Student: The target is an immunoglobulin-like domain-containing protein from Faecalicoccus pleomorphus: MEVINASPIMNAEDKTLTVGDTFDTMEGVSATDKEDGDLTDTIQITENTGDISKVGKYTVVYEVKDSDGIRVVQMIFVIVEEKQTDADDVAKPEDDL

The starting antibody Fv, numbered sequentially along each chain, is: VH: QVQLVQSGAEVKKPGSSVKVSCKASGGSDSSNDFSWVRQAPGQGLEWMGWINPVSGKTNYAQKFQGRVIITADESSNTAYMELNSLKSEDTAVYYCAKGPPPPSGGFPSPSDYLLEIWGQGTMVTVSS VL: DIVLTQTPLSLPVSLGDQASISCRSSQSLLYSNGKTALHWYLQKPGQSPKLLIYKVSNRFSGVPDRFSGSGSGTDFTLKISRVEAEDLGVYFCSQIGRGFRTTFGAGTKLELK

In silico complex, binder last:
Amino acid sequence: MEVINASPIMNAEDKTLTVGDTFDTMEGVSATDKEDGDLTDTIQITENTGDISKVGKYTVVYEVKDSDGIRVVQMIFVIVEEKQTDADDVAKPEDDL
Amino acid sequence: QVQLVQSGAEVKKPGSSVKVSCKASGGSDSSNDFSWVRQAPGQGLEWMGWINPVSGKTNYAQKFQGRVIITADESSNTAYMELNSLKSEDTAVYYCAKGPPPPSGGFPSPSDYLLEIWGQGTMVTVSS
Amino acid sequence: DIVLTQTPLSLPVSLGDQASISCRSSQSLLYSNGKTALHWYLQKPGQSPKLLIYKVSNRFSGVPDRFSGSGSGTDFTLKISRVEAEDLGVYFCSQIGRGFRTTFGAGTKLELK
Repeated sequence: MEVINASPIMNAEDKTLTVGDTFDTMEGVSATDKEDGDLTDTIQITENTGDISKVGKYTVVYEVKDSDGIRVVQMIFVIVEEKQTDADDVAKPEDDL
Repeated sequence: QVQLVQSGAEVKKPGSSVKVSCKASGGSDSSNDFSWVRQAPGQGLEWMGWINPVSGKTNYAQKFQGRVIITADESSNTAYMELNSLKSEDTAVYYCAKGPPPPSGGFPSPSDYLLEIWGQGTMVTVSS
Repeated sequence: DIVLTQTPLSLPVSLGDQASISCRSSQSLLYSNGKTALHWYLQKPGQSPKLLIYKVSNRFSGVPDRFSGSGSGTDFTLKISRVEAEDLGVYFCSQIGRGFRTTFGAGTKLELK
């Protein structure tokens, strides 16, 4: 007889933001466990040292535990960039035709 | 000290549209969201949505999705709320509001957000 | 969306009374960073709402210390230790959730008996 204890599965993705943007650290973040079901509301953010006002590459770290105390940790990168101007749209006409 | 000054009262017919402006003045951080909240006569407060004036990102309450358009002009520190296909139940005072600047000690979360400063309100009356 | 239920909807008082207003949420407001975005606003007759209490228990600048907020999880309370005439109006609780989506309670009208 075998006891199967599955670890939680966490979904979180890297982000690219503009300086001063509105960012919800839980956007697109979820966790599930075969035994416990949806654990998303129990996710803890254990590191969040970014600065939305400054260009840079930052991290956010998420942690979830199931009812058996099995722990999953996931880190994402958050890139904060300068606001792009409409120069990208204007640059399309720079094709020499 | 930040102030939010809204455009004047409007009287509209059913089926038309209204666009209310909200200008932030007083030298505050212009990067935080403008939120829109309405209040029908004798009723409570109803959140409509927000815009981030830097990125142009919006989030609308489900009730208004498809009828509301919130825009911003970062250079003038002005946000706009347009409500289409007006009905008599849209008669209300429309408020804009702003929260404090984002904290510097990490990316903000909903727990860091609030509606600190409110405009004077704009009465929109929808009647035939 | 998270539903906030305020009780009572009308609270008649005499000046000098204590007053207590309840706000109950349809789900826990304890967020993943251990904090709670539950706020209280006062709207006096003919005025815009004004921030009174933020993050459950913090008085906003200029708010007298007769106002206090408390609670956790789903149950929150605003108390006024001695009601003054300037305190009359409608009190709203609010919460801010995922996507910075806001909801309000229906309001509690504090009025003279």

Tutor: All structures and binding effects here are computational predictions, not experimental measurements.

Student: What does VL G99N in CDR-L3 do?

Tutor: VL Gly99 hydrogen-bonds through its backbone to target Asp24. The mutation brings a large predicted loss, with no reliable binding pose. This spot may lack room for a side chain, or need a backbone shape that glycine adopts most easily.

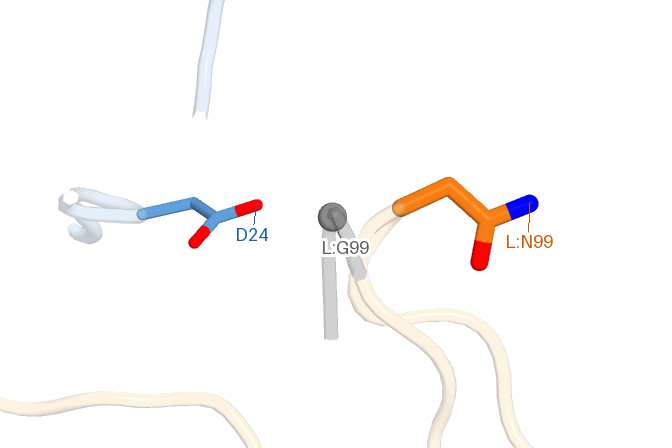
VL G99N beside target Asp24, with the old side chain gray, the new one orange and the target blue. Only one of the repeated predictions is pictured each time, with dashes for its possible hydrogen bonds; only those that persist from model to model count as bonds in the text.

Student: What about VH F107V with VL G99R?

Tutor: VH Phe107, in CDR-H3, packs against the target's loop residues Phe23, Gly50 and Ile52 and strand residues Tyr58, Val60, Val78 and Val80. Its backbone bonds to target Asn48, as VL Gly99's does to Asp24. The pair comes out far behind in the prediction, without a dependable pose. Valine may underfill that hydrophobic pocket, but losing the glycine could be enough.

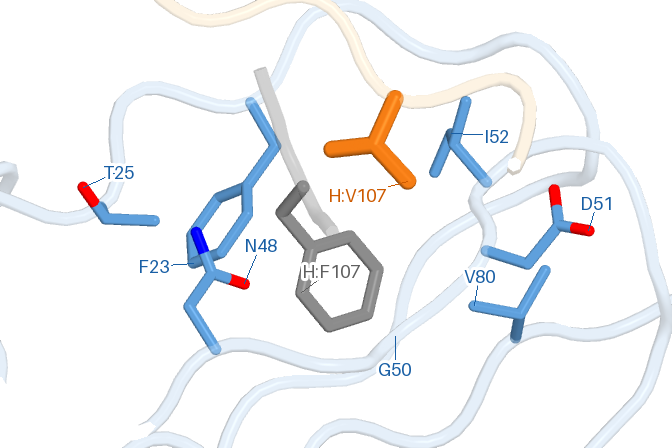
VH F107V overlaid on the parent's pose, with target Phe23, Ile52 and Val80.

Student: And VH D33E with VH F107N?

Tutor: VH Asp33, in CDR-H1, touches and hydrogen-bonds to target Thr22, while VH Phe107 fills the pocket. This variant is much less likely to bind, by the model, and its placement is uncertain. A polar amide probably suits the pocket poorly, and the longer glutamate may overshoot Thr22.

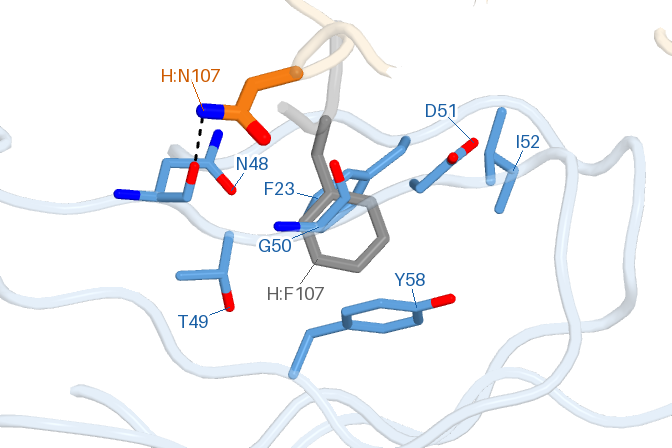
VH F107N near target Phe23, Ile52 and Tyr58.

Student: Suppose we combine VH F107L and VL R98E.

Tutor: Besides the pocket residue, this changes VL Arg98, which grazes target Asp24, Met26, Thr40 and Asp41. Predicted binding is sharply reduced, and no trustworthy pose emerges. Leucine is still hydrophobic, so repulsion between the glutamate and those aspartates is plausible, though the effects aren't separated.

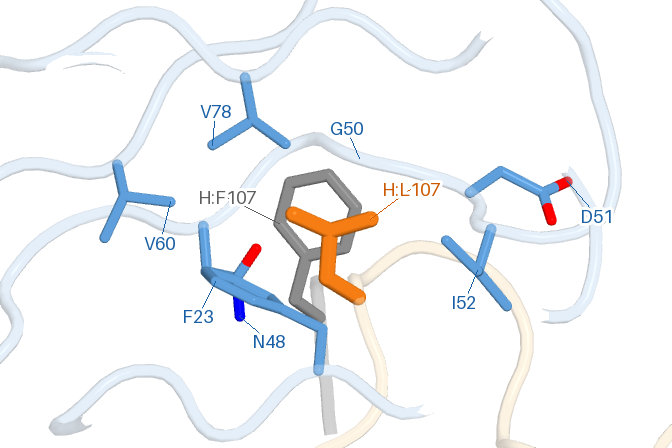
VH F107L among target Phe23, Ile52, Val60 and Val78.

Student: How do VH D29S and VH P110A fare?

Tutor: VH Asp29 has no lasting target contact, and VH Pro110 only brushes target Asp24. Together the mutations give a predicted gain and become the parent. Neither position gains contacts, but VH Asn32 now bonds to target Gly20's backbone, VH Pro108 forms a backbone-to-backbone bond with target Thr25, and VH Phe107 adds target Asp51. The loops may settle better, through either mutation or both.

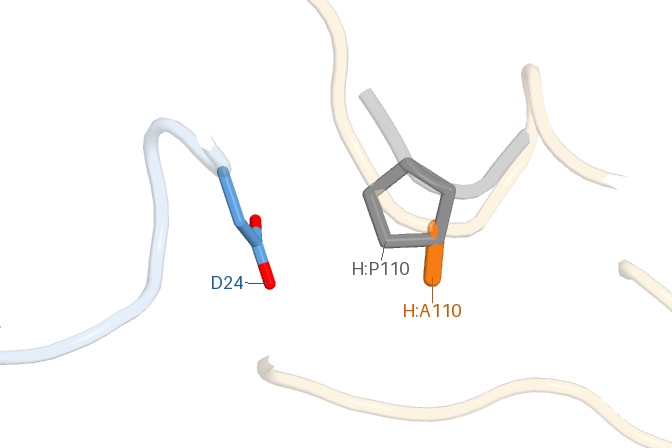
VH P110A beside target Asp24.

Student: What happens with VH N52S and VH F107W?

Tutor: VH Asn52, in CDR-H2, packs against target Asp21 and Thr22 and hydrogen-bonds to Thr22 and the Gly20 backbone. VH Phe107 occupies the pocket. The predicted loss is large, leaving no credible pose. Serine may be too short for those bonds, or tryptophan too bulky for the pocket.

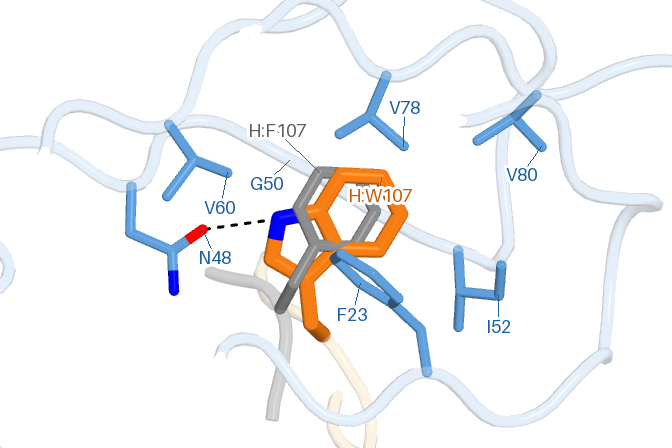
VH F107W with target Phe23, Ile52, Val60, Val78 and Val80.

Student: And VH F107A with VH P108A?

Tutor: These replace the pocket ring and the proline whose backbone pairs with target Thr25. The step is predicted to be very harmful, and the model cannot place the antibody reliably. Two alanines probably sacrifice both buried surface and loop stiffness.

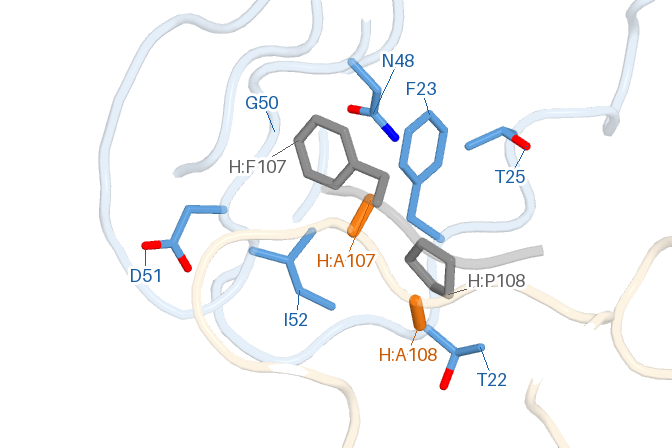
VH F107A and P108A near target Phe23, Thr25 and Ile52.

Student: What does VH G105Q do?

Tutor: VH Gly105 lies in CDR-H3, just skimming target Asn48 and Gly50. Predicted binding is improved, so the mutation joins the parent. Glutamine touches the same residues just as lightly, so contacts don't explain the gain.

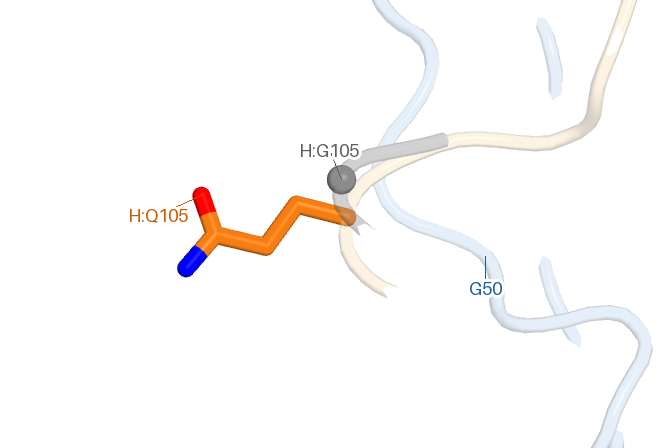
VH G105Q beside target Gly50.

Student: How about VH G106R with VL F100I?

Tutor: VH Gly106 makes a backbone-to-backbone bond with target Gly50, and VL Phe100 rests on target Thr22, Phe23 and Asp24. The pair comes out ahead in the prediction and is carried forward. Arginine keeps the bond and adds packing against target Asn48, while isoleucine retains only Asp24. The added packing may help, as might positive charge near an acidic target, but neither mutation is tested alone.

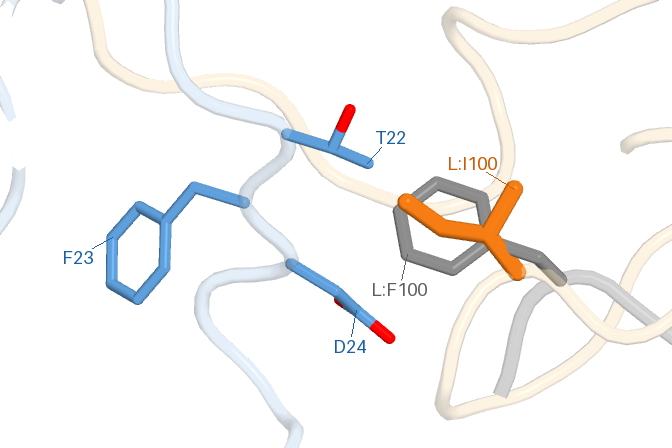
VL F100I beside target Thr22, Phe23 and Asp24.

Student: What about VH V54A?

Tutor: VH Val54, in CDR-H2, bonds through its backbone to target Lys83. Predicted binding is essentially unchanged, and the parent stays. Alanine only grazes target Thr18, Val19, Gly20 and Lys83, while VH Ala110 gains a backbone bond to target Asp24. The valine side chain seems to matter little.

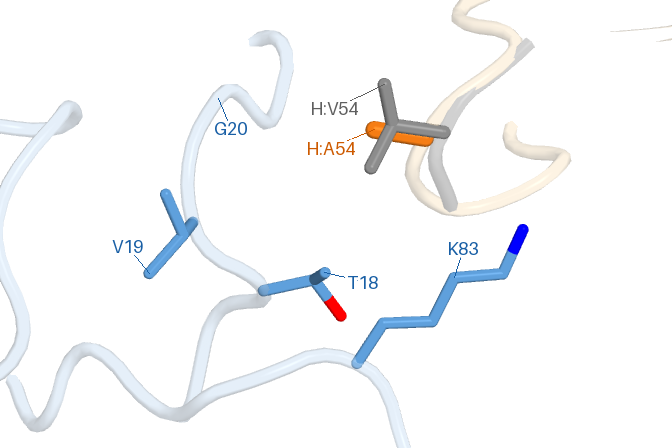
VH V54A near target Thr18, Val19, Gly20 and Lys83.

Student: And VH P108Y?

Tutor: In this parent, VH Pro108 packs against target Phe23 as well as bonding to Thr25. Tyrosine comes out far behind in the prediction. The backbone bond survives, but the Phe23 packing goes, and VH Tyr113 loses its packing on target Thr22 and its bond to the Phe23 backbone. Proline probably shapes the loop so that its neighbours fit too.

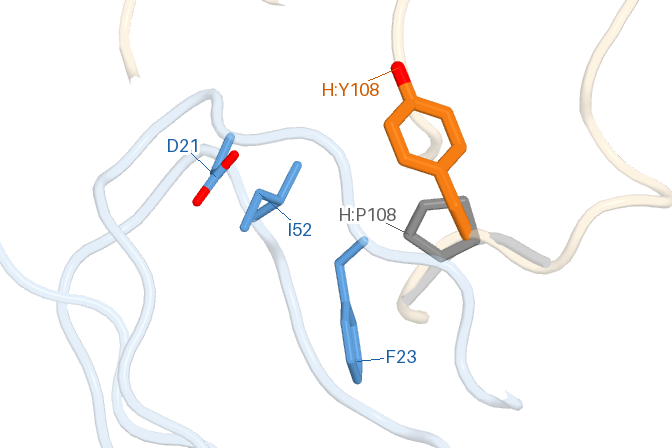
VH P108Y near target Asp21, Phe23 and Ile52.

Student: What comes of VH F107D with VH S109P?

Tutor: VH Phe107 sits in the pocket, and VH Ser109 lightly touches target Asp24 and Thr25. Predicted binding falls steeply, with no convincing pose. Burying a charge among hydrophobic residues is usually costly, and a second consecutive proline could distort the loop.

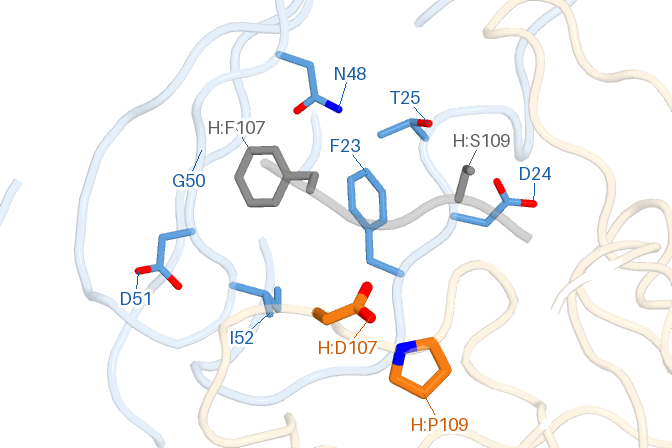
VH F107D and S109P overlaid on the parent's pose, with target Phe23, Asp24, Thr25 and Ile52.

Student: And VH V54I with VH F107I?

Tutor: These affect the backbone link to target Lys83 and the pocket. The pair is predicted to be harmless, but brings no clear gain and isn't kept. VH Ile54 retains its bond and adds packing on target Gly20. VH Ile107 keeps the Asn48 bond and packs against target Phe23, Thr25, Gly50, Tyr58, Val60 and Val78.

Nearby, VH Pro108 shifts from target Phe23 to Ile52, VH Ser109 bonds to target Thr25, and VH Ala110 to target Asp24, while VH Asp33 loses target Thr22. So an aromatic ring appears dispensable when the loop can readjust. The leucine and valine variants may have suffered from their partner mutations.

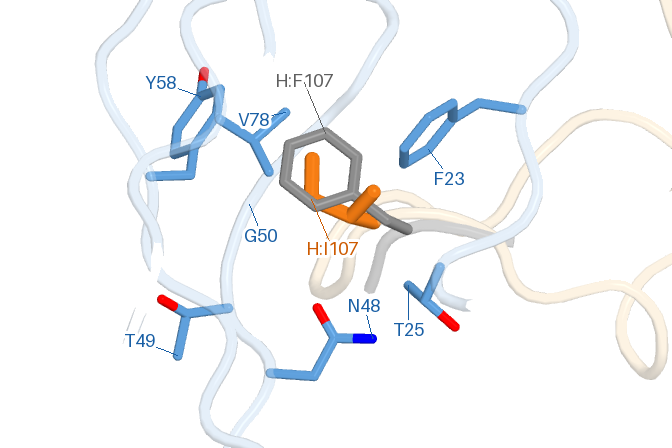
VH F107I among target Phe23, Thr25, Tyr58 and Val78.

Student: What do VH W50D and VH S109Y do?

Tutor: VH Trp50, in CDR-H2, packs against target Thr22, and VH Ser109 skims target Asp24 and Thr25. The result is a predicted loss. Tyrosine packs against target Thr25 and Ile45 and bonds to Asn48, but the aspartate makes no stable contact. CDR-H2 picks up packing along target Val19 to Asp21, yet VH Asn52 loses its Thr22 bond and Asp21 packing, and VH Asn32 its Gly20 bond. Disruption around Thr22 may outweigh the new contacts.

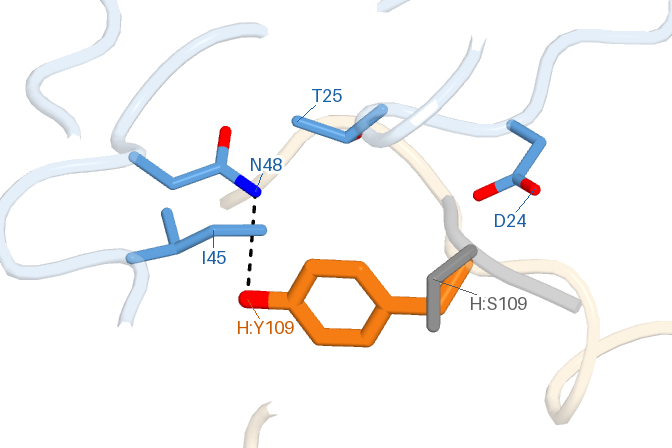
VH S109Y with target Asp24, Thr25, Ile45 and Asn48.

Student: What about VH P108G with VL I100V?

Tutor: VH Pro108 contacts target Phe23 and Thr25, and VL Ile100 packs against target Asp24. The variant is far less likely to bind, by the model, and has no reliable pose. Glycine may loosen the loop, which fits the other proline replacements, though the smaller valine could contribute.

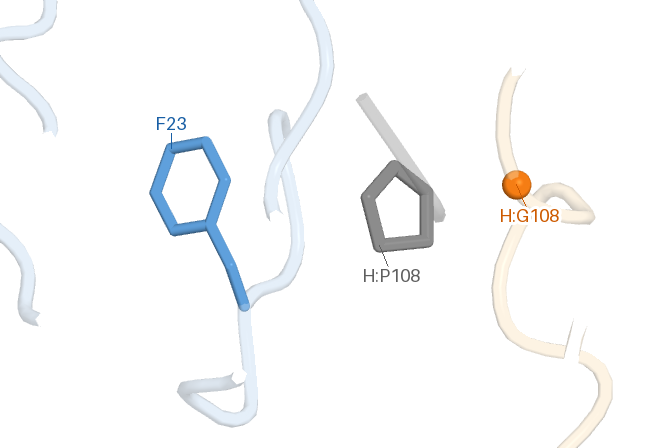
VH P108G overlaid on the parent's pose, beside target Phe23.

Student: Which design is best overall?

Tutor: The one carrying VH D29S, G105Q, G106R and P110A with VL F100I. Its predicted binding is greatly improved over the start, and its interface is modelled with confidence: VH: QVQLVQSGAEVKKPGSSVKVSCKASGGSSSSNDFSWVRQAPGQGLEWMGWINPVSGKTNYAQKFQGRVIITADESSNTAYMELNSLKSEDTAVYYCAKGPPPPSQRFPSASDYLLEIWGQGTMVTVSS VL: DIVLTQTPLSLPVSLGDQASISCRSSQSLLYSNGKTALHWYLQKPGQSPKLLIYKVSNRFSGVPDRFSGSGSGTDFTLKISRVEAEDLGVYFCSQIGRGIRTTFGAGTKLELK

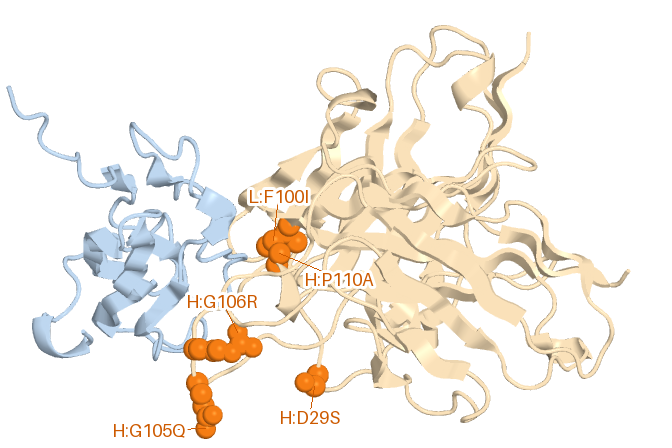
The final complex, with the target pale blue, the binder pale orange and side chains that differ from the start as orange spheres.

Student: So what does this target want?

Tutor: The predictions favor a sizeable hydrophobic side chain at VH 107, phenylalanine or possibly isoleucine, in the pocket around target Phe23, Tyr58, Val60 and Val78. They favor proline at VH 108, glycine at VL 99, and backbone bonds to target Asp24, Thr25, Asn48 and Gly50.

Around target Gly20 to Thr22, the preferred design keeps VH Trp50 for packing and VH Asn32, Asp33 and Asn52 for hydrogen bonds. It also has salt bridges from VL Arg98 to target Asp41 and VH Glu74 to target Lys83. VH 105 and 106 accept long polar side chains, and VH 54 tolerates smaller or larger aliphatic ones.

The predictions most directly discourage replacing VH Pro108 or VL Gly99. Small, polar, charged or oversized residues at VH 107, and acids at VH 50 or VL 98, also look unfavorable, though that evidence comes only from paired mutations.